Stepwise replacements in a minibinder against a Pseudomonadota protein

The target was the transcriptional regulator Rv0078-like C-terminal domain-containing protein from Pseudomonadota.

Target sequence: MSHRLHAISSKAKDPWRGFVDENIAYIEMALEPEIQRIFLRDGPAVLGDPSSWPSQSECNRSMTENLGRLKKDGVIIDVDPEGAARLLSGAALHAAQWIAHADNPAATSKHAVKAFKALLDGLLTRAKQGPARVSRAGRLERGD

Starting binder sequence: GDKYLERFEDTDEFIKEVSESDLSPKEKAEKLFEYALRLAEFYVDIKFKGKSDESLKKIKKQFSQVLDMIEKILQ

This is the structural model for those sequences.
Amino acid sequence: MSHRLHAISSKAKDPWRGFVDENIAYIEMALEPEIQRIFLRDGPAVLGDPSSWPSQSECNRSMTENLGRLKKDGVIIDVDPEGAARLLSGAALHAAQWIAHADNPAATSKHAVKAFKALLDGLLTRAKQGPARVSRAGRLERGD
Amino acid sequence: GDKYLERFEDTDEFIKEVSESDLSPKEKAEKLFEYALRLAEFYVDIKFKGKSDESLKKIKKQFSQVLDMIEKILQ
Repeated sequence: MSHRLHAISSKAKDPWRGFVDENIAYIEMALEPEIQRIFLRDGPAVLGDPSSWPSQSECNRSMTENLGRLKKDGVIIDVDPEGAARLLSGAALHAAQWIAHADNPAATSKHAVKAFKALLDGLLTRAKQGPARVSRAGRLERGD
Repeated sequence: GDKYLERFEDTDEFIKEVSESDLSPKEKAEKLFEYALRLAEFYVDIKFKGKSDESLKKIKKQFSQVLDMIEKILQ
């Protein structure tokens, strides 16, 4: 009970941060040896290509719901939530596979997480990104 | 108990139900693998919210049980 209520409260207060943190947690689970069995041996042997696994359909649906809420709230740009979800879940899956196969999973995880955060930030609306773009242009009288 | 522990109480029964079903070896492995992914998501959720060494150890044990069964079926 308390763990569920805490997670829900965190998402309600800052849904974007919660969304980012969940994706990072997903990617970083590839550091666990038990999870690596899924990507290196058992998953490919059972289901073939990870993008076709039934669990990816569930991940896509959950991600689509989260992105749909973020779009409705004006947090992310005007894109199709399912399209964005398929791309992001694919990138997250690839990151996990990359980490699991790496000679140094911990170092690889740091690179993957940094890159994934940059991809996620690309979905933010201009209002959410702040004034950095305006100062680059030097245009004080133009709207954002 | 703990509502998280209720999920763990069903793992042995689920493995038995799938292994004894009329499904093909591939279909059995697929169902077991989907269950393993649910355990992985649950592990991430528990770890993200904070440490519970006992719960994490139980999830890892259930994880290994499911994966071991998949490997037996595919032999």

Nothing was measured in the laboratory: all structures and outcomes were computed predictions.

Mutant 1. F48V replaced Phe48, which lay in the binder's second helix and rested against target Asp21. The model estimated that the replacement boosted binding, and this mutant became the current lead. Val48 reached target Glu22 as well as Asp21, and nearby binder residues gained contacts with target Met29 and Tyr26, although the salt bridge from binder Lys47 to target Glu32 was among the losses. Removing the bulky ring may have let the helix settle more favorably.

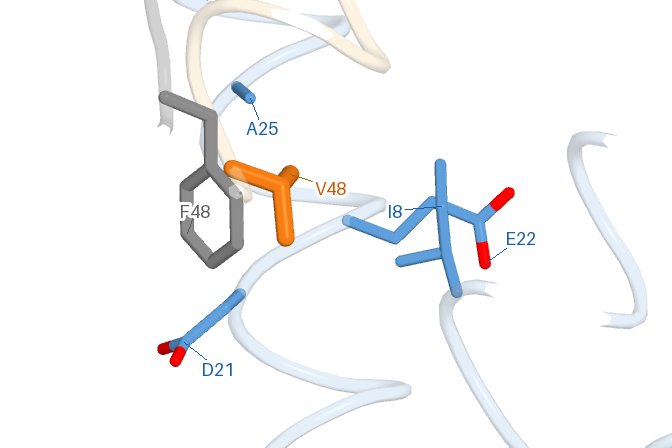
F48V beside target Ile8, Asp21, Glu22 and Ala25, with the old side chain gray, the new one orange and target residues blue. These views use one predicted model apiece and draw its polar contacts as dashes; the text counts only contacts that most of the models share.

Mutant 2. E30L, Y43P and V48H all fell in helix 2. Glu30 had grazed target Val46 and Leu47, Tyr43 had touched target Met29 and hydrogen-bonded to Glu32, and Val48 had met target Asp21 and Glu22. With these replacements, the predicted association seemed to deteriorate sharply. No reliable bound arrangement emerged. Proline tends to break helices, making Y43P a plausible cause, but its effect was not isolated.

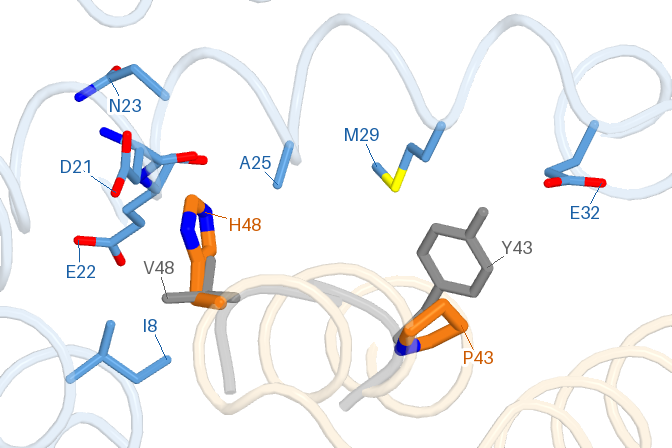
V48H and Y43P laid onto the earlier design's pose, near target Asp21, Glu22, Met29 and Glu32.

Mutant 3. K47Y in helix 2 was combined with L67F in helix 3. Lys47 had contacted target Ala25, while Leu67 had nestled among target Arg37, Ile38 and Asp42. The pair was predicted to make for a worse binder, and the current lead was retained. The complex was modelled too uncertainly to show which aromatic ring was responsible.

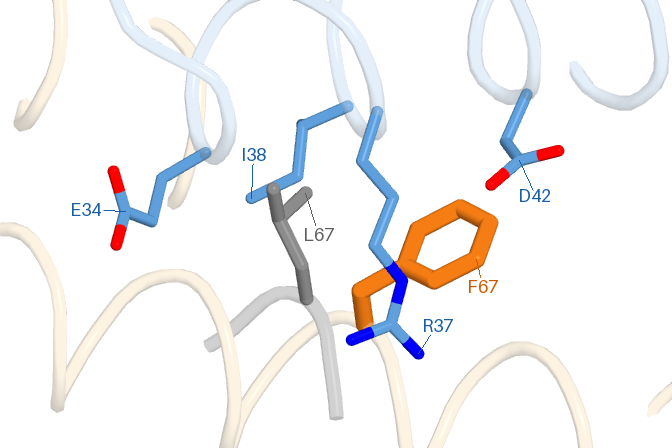
L67F with target Glu34, Arg37, Ile38 and Asp42.

Mutant 4. K47Y, again facing target Ala25, was paired with F63L in helix 3, where Phe63 had covered target Glu34, Ile35 and Ile38. The model estimated that the pair strengthened binding, and both were carried forward. Tyr47 stayed against Ala25 and added a hydrogen bond to target Glu28, whereas Leu63 kept only Glu34. The new bond may have helped, though the replacements could not be credited separately. Since Tyr47 was acceptable here, suspicion for mutant 3 moved toward L67F.

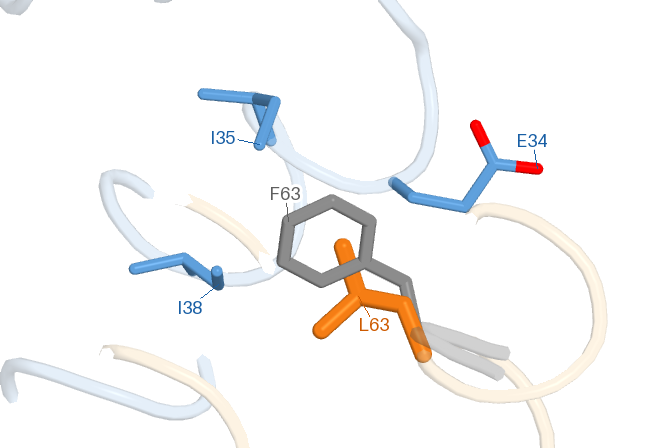
F63L with target Glu34, Ile35 and Ile38.

Mutant 5. V44F enlarged a helix 2 residue lying against target Ala25, Tyr26 and Met29. With it, the modelled association seemed to hold, and the replacement was not adopted. Phe44 retained those neighbors and extended to target Glu22, suggesting that valine already supplied the useful hydrophobic contact.

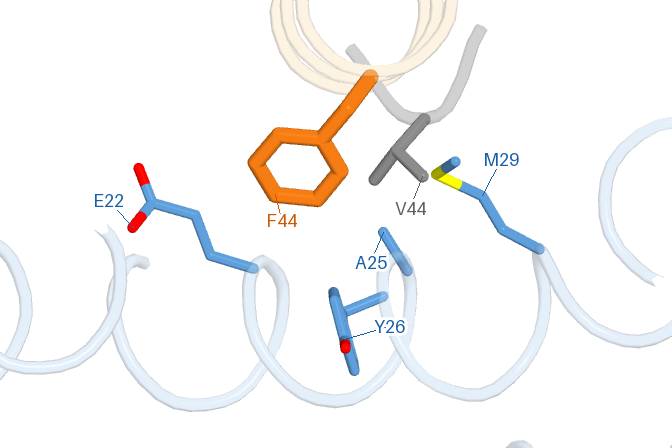
V44F with target Glu22, Ala25, Tyr26 and Met29.

Mutant 6. F33W, L37Q and E41D altered successive turns of helix 2. Phe33 had been surrounded by target Ile38, Asp42, Gly43, Val46, Leu47 and Trp53; Leu37 had touched target Trp53 and Ser55; and Glu41 had met target Met1, near the like charge of Glu58. Together they made for a worse binder in the prediction. No dependable placement was obtained. Tryptophan may have overfilled the space around Phe33, but the other replacements could have contributed.

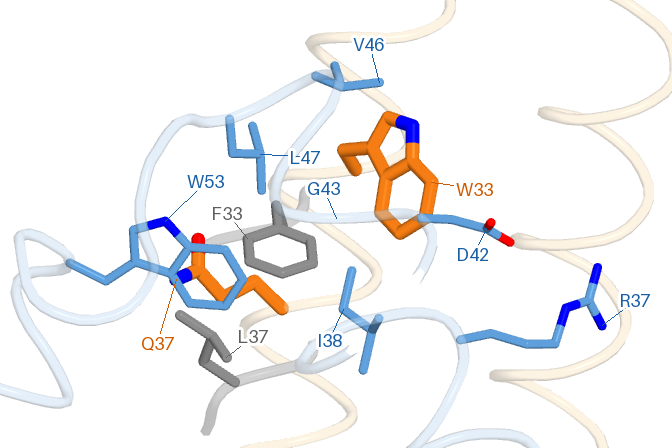
F33W and L37Q with target Ile38, Asp42, Val46, Leu47 and Trp53.

Mutant 7. R7Q removed a helix 1 charge close to target Arg4, and L67W replaced the leucine contacting target Arg37, Ile38 and Asp42. The model estimated that the pair diminished binding. It could not position the binder with confidence. Separating like charges should ordinarily do no harm, so crowding by Trp67 was the likelier explanation.

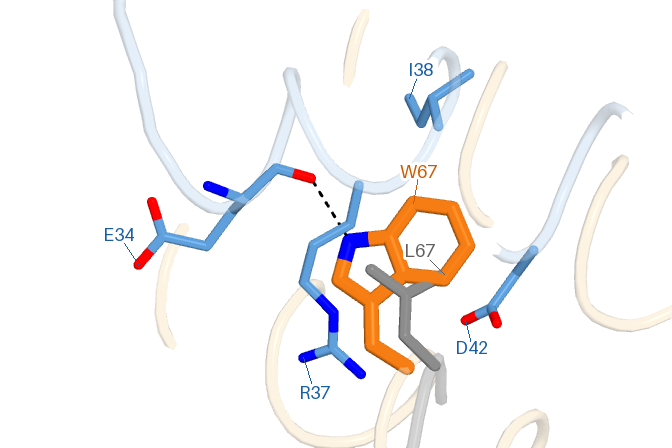
L67W with target Glu34, Arg37, Ile38 and Asp42.

Mutant 8. D45E and V48L each lengthened a helix 2 side chain. Asp45 had formed a salt bridge with target Arg4, while Val48 by now only brushed target Ile8, Asp21, Glu22 and Ala25. With both, the computed association seemed to improve, and this mutant became the current lead. Leu48 sat firmly against Asp21, Glu22 and Ala25, whereas Glu45 lost the bridge and merely skimmed Ile8. Leucine perhaps offered more reach than valine without phenylalanine's bulk, although a contribution from D45E was not excluded.

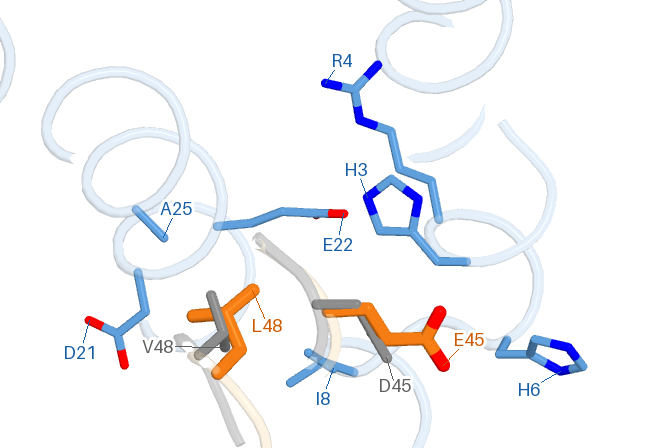
V48L and D45E with target Arg4, Ile8, Asp21, Glu22 and Ala25.

Mutant 9. A36L enlarged a helix 2 alanine in faint contact with target Ile38, and L67F changed the leucine beside target Arg37, Ile38 and Asp42. The combination was predicted to make for a poorer binder. Leu36 reached target Ile38 and Phe39, and Phe67 added target Gly43, but the binder shifted: its Phe33 left Ile38 and Asp42, and its Ala29 left target Val46. The added bulk apparently displaced contacts worth more than those it created.

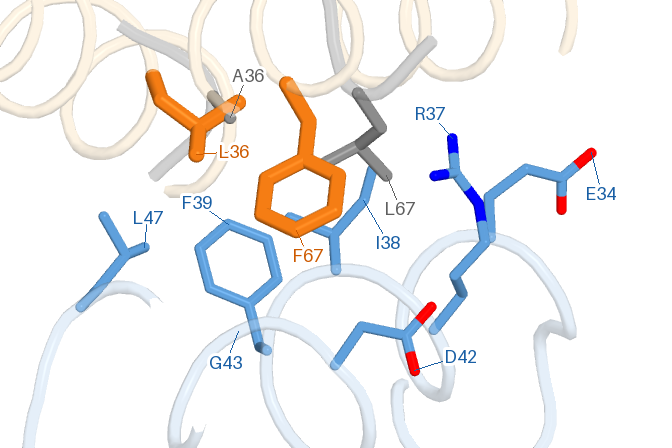
L67F and A36L with target Arg37, Ile38, Phe39, Asp42 and Gly43.

Mutant 10. Y43F removed the hydroxyl from a helix 2 tyrosine that had hydrogen-bonded to target Glu32. The model estimated that binding was essentially unchanged, and the current lead stood. Phe43 still leaned on Glu32, so the hydrogen bond seemed dispensable, perhaps because water could satisfy the carboxylate equally well.

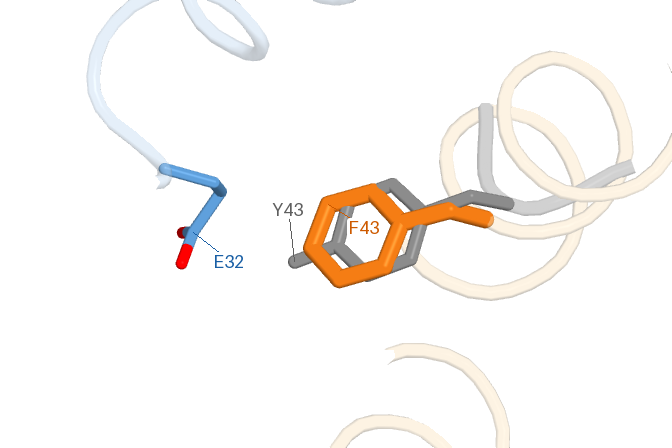
Y43F with target Glu32.

Mutant 11. L48V shortened the side chain against target Asp21, Glu22 and Ala25, while L67F enlarged the one against target Arg37, Ile38 and Asp42. With these, the predicted association seemed to deteriorate greatly. There was no trustworthy complex to inspect, but lost reach at binder position 48 may have compounded crowding at 67.

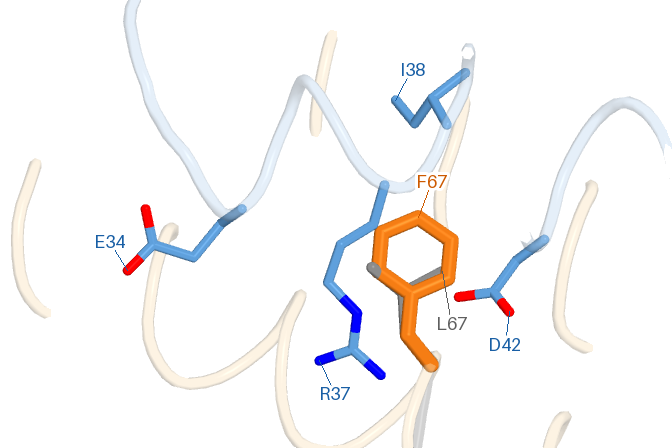
L67F with target Glu34, Arg37, Ile38 and Asp42.

Mutant 12. L48F and L67N replaced the same leucines, with the same target neighbors, by a ring and a polar amide. They were expected to make for a far worse binder. The binding geometry was left uncertain. Phenylalanine had already compared unfavorably at position 48, and asparagine probably covered target Ile38 poorly, so either could have contributed.

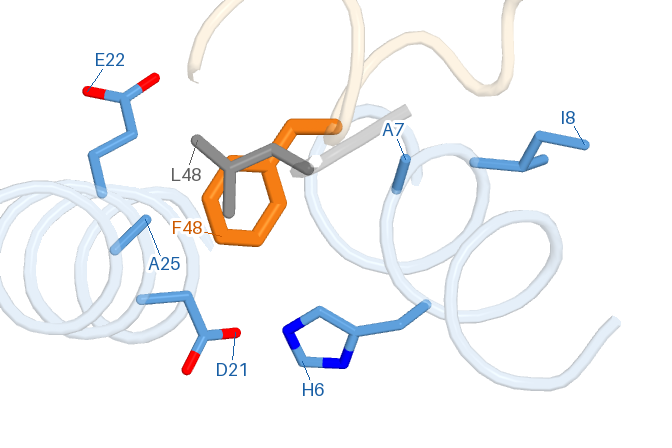
L48F with target Ile8, Asp21, Glu22 and Ala25.

Mutant 13. L37Q, Y43F and Q65E were introduced together. Leu37 had rested on target Trp53, Tyr43 had hydrogen-bonded to target Glu32, and Gln65 in helix 3 had no consistent target partner. The model estimated that the set boosted binding, and all three entered the current lead. Gln37 hydrogen-bonded to target Ser55, Phe43 remained against Glu32, and Glu65 made no lasting contact. Because Y43F alone had been neutral, the bond from the glutamine amide was a plausible source of the gain, though the charge of Glu65 might also have mattered.

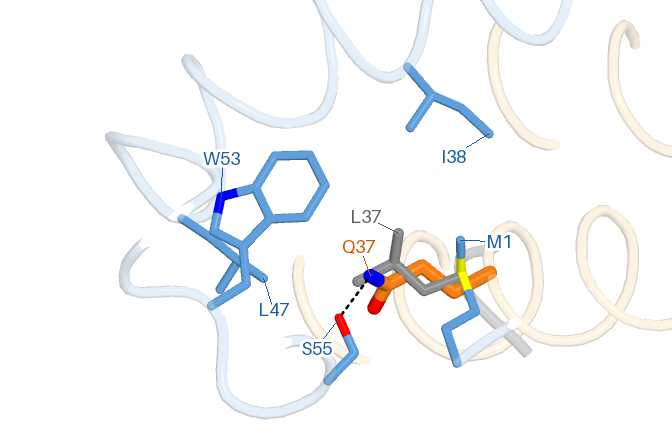
L37Q with target Ile38, Leu47, Trp53 and Ser55.

Mutant 14. A40G deleted a helix 2 methyl group that lay lightly against target Ile35 and Ile38. With it, the modelled association seemed to deteriorate severely. Gly40 only grazed target Met29 and Ile35. Elsewhere, binder Tyr47 lost its hydrogen bond to target Glu28, and binder Leu48 and Leu63 parted from target Asp21 and Ile38, respectively. These scattered losses suggested that flexible glycine had loosened the helix or altered its seating.

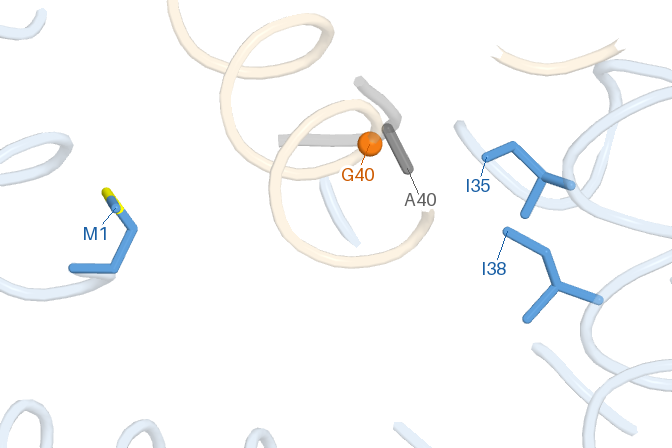
A40G with target Met1, Ile35 and Ile38.

Mutant 15. L67V alone shortened the helix 3 residue set among target Arg37, Ile38 and Asp42. It was predicted to make for a much worse binder. Val67 no longer reached Asp42, which binder Ile70 now touched, and binder Phe33, Tyr47 and Lys60 lost contact with target Val46, Ala25 and Glu34, respectively. Valine, shorter and less suited to helices, probably could not reproduce leucine's fit.

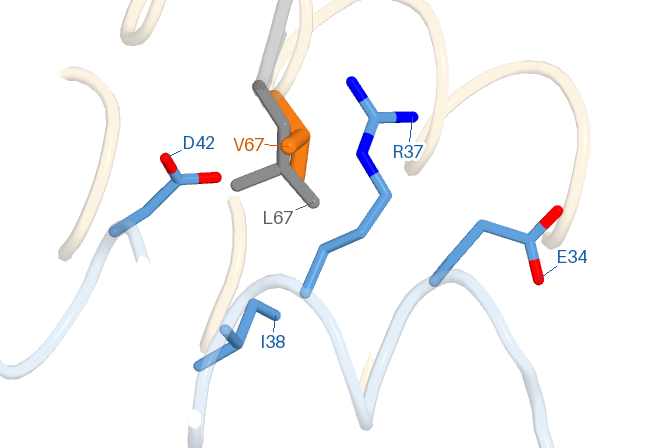
L67V with target Glu34, Arg37, Ile38 and Asp42.

Mutant 16. L56F changed a helix 3 residue that had no persistent contact with the target. The model estimated that it did not appreciably change binding, and it was not kept. Phe56 likewise stayed off the interface, which probably explained the result. Elsewhere, a salt bridge from binder Glu45 to target Arg4 may have been offset by binder Arg7 approaching that same positive charge.

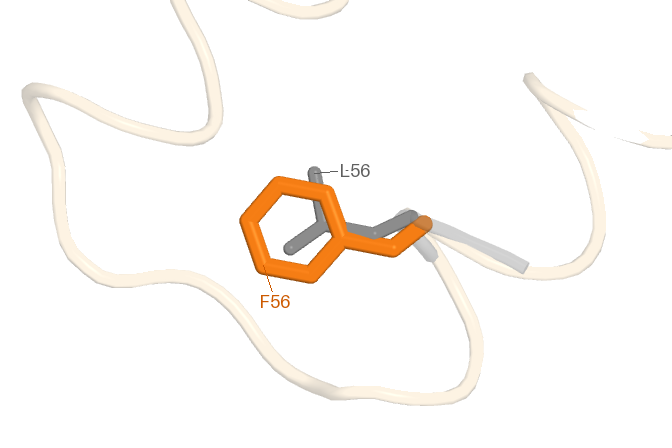
L56F, with no target residue near enough to be drawn.

Mutant 17. S64Q and E71D altered helix 3 partners of target Arg37. Ser64 had hydrogen-bonded to it, and Glu71 had formed a salt bridge with it while lying against the similarly charged target Asp42. With this pair, the computed association seemed to weaken drastically. Gln64 lost the hydrogen bond and only brushed target Glu34, while Asp71 kept the bridge but withdrew from Asp42. The polar network around Arg37 may have depended on side-chain length, although neither replacement was tested alone.

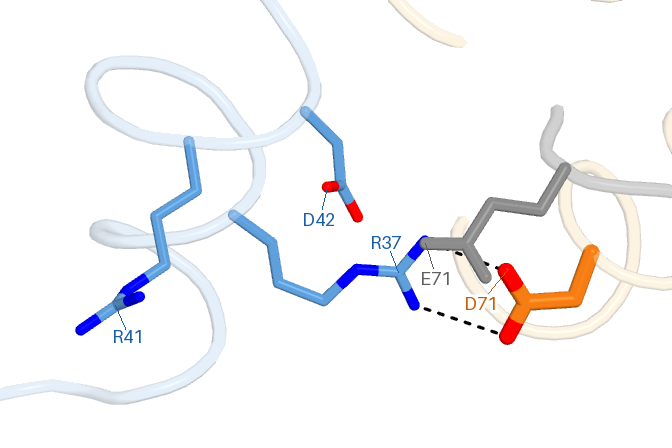
E71D with target Arg37, Arg41 and Asp42.

The best design overall was mutant 13, which differed from the start by L37Q, Y43F, D45E, K47Y, F48L, F63L and Q65E. It was predicted to bind far better than the starting design, and its interface was modelled with confidence.

Final binder sequence: GDKYLERFEDTDEFIKEVSESDLSPKEKAEKLFEYAQRLAEFFVEIYLKGKSDESLKKIKKQLSEVLDMIEKILQ

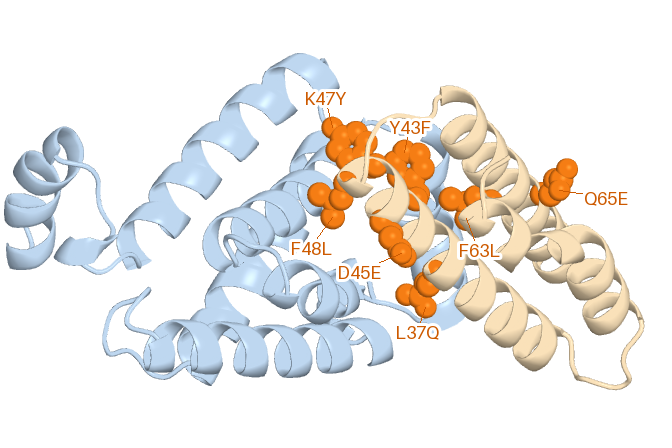
The final complex, with the target pale blue, the binder pale orange and side chains differing from the start as orange spheres.

The predictions favored closely fitted hydrophobic side chains along binder helices 2 and 3. Phe33 occupied the patch around target Ile38, Val46, Leu47 and Trp53. Leucine was preferred at position 67, against target Arg37, Ile38 and Asp42, and at 48, against target Asp21, Glu22 and Ala25. Valine sufficed at 44, as did a ring without a hydroxyl at 43, and alanine was strongly preferred to glycine at 40. Around this core, the best design placed polar partners: Gln37 for target Ser55, Tyr47 for target Glu28, Lys60 for target Glu32, and Ser64, Asp68 and Glu71 for target Arg37.

The predictions argued most directly against glycine at binder position 40 and valine at 67. On the weaker evidence of combined replacements, they also disfavored aromatics or asparagine at 67, extra bulk at 33 and 36, proline at 43, and resizing the partners of target Arg37. Larger side chains that simply touched more of the target brought no assured gain.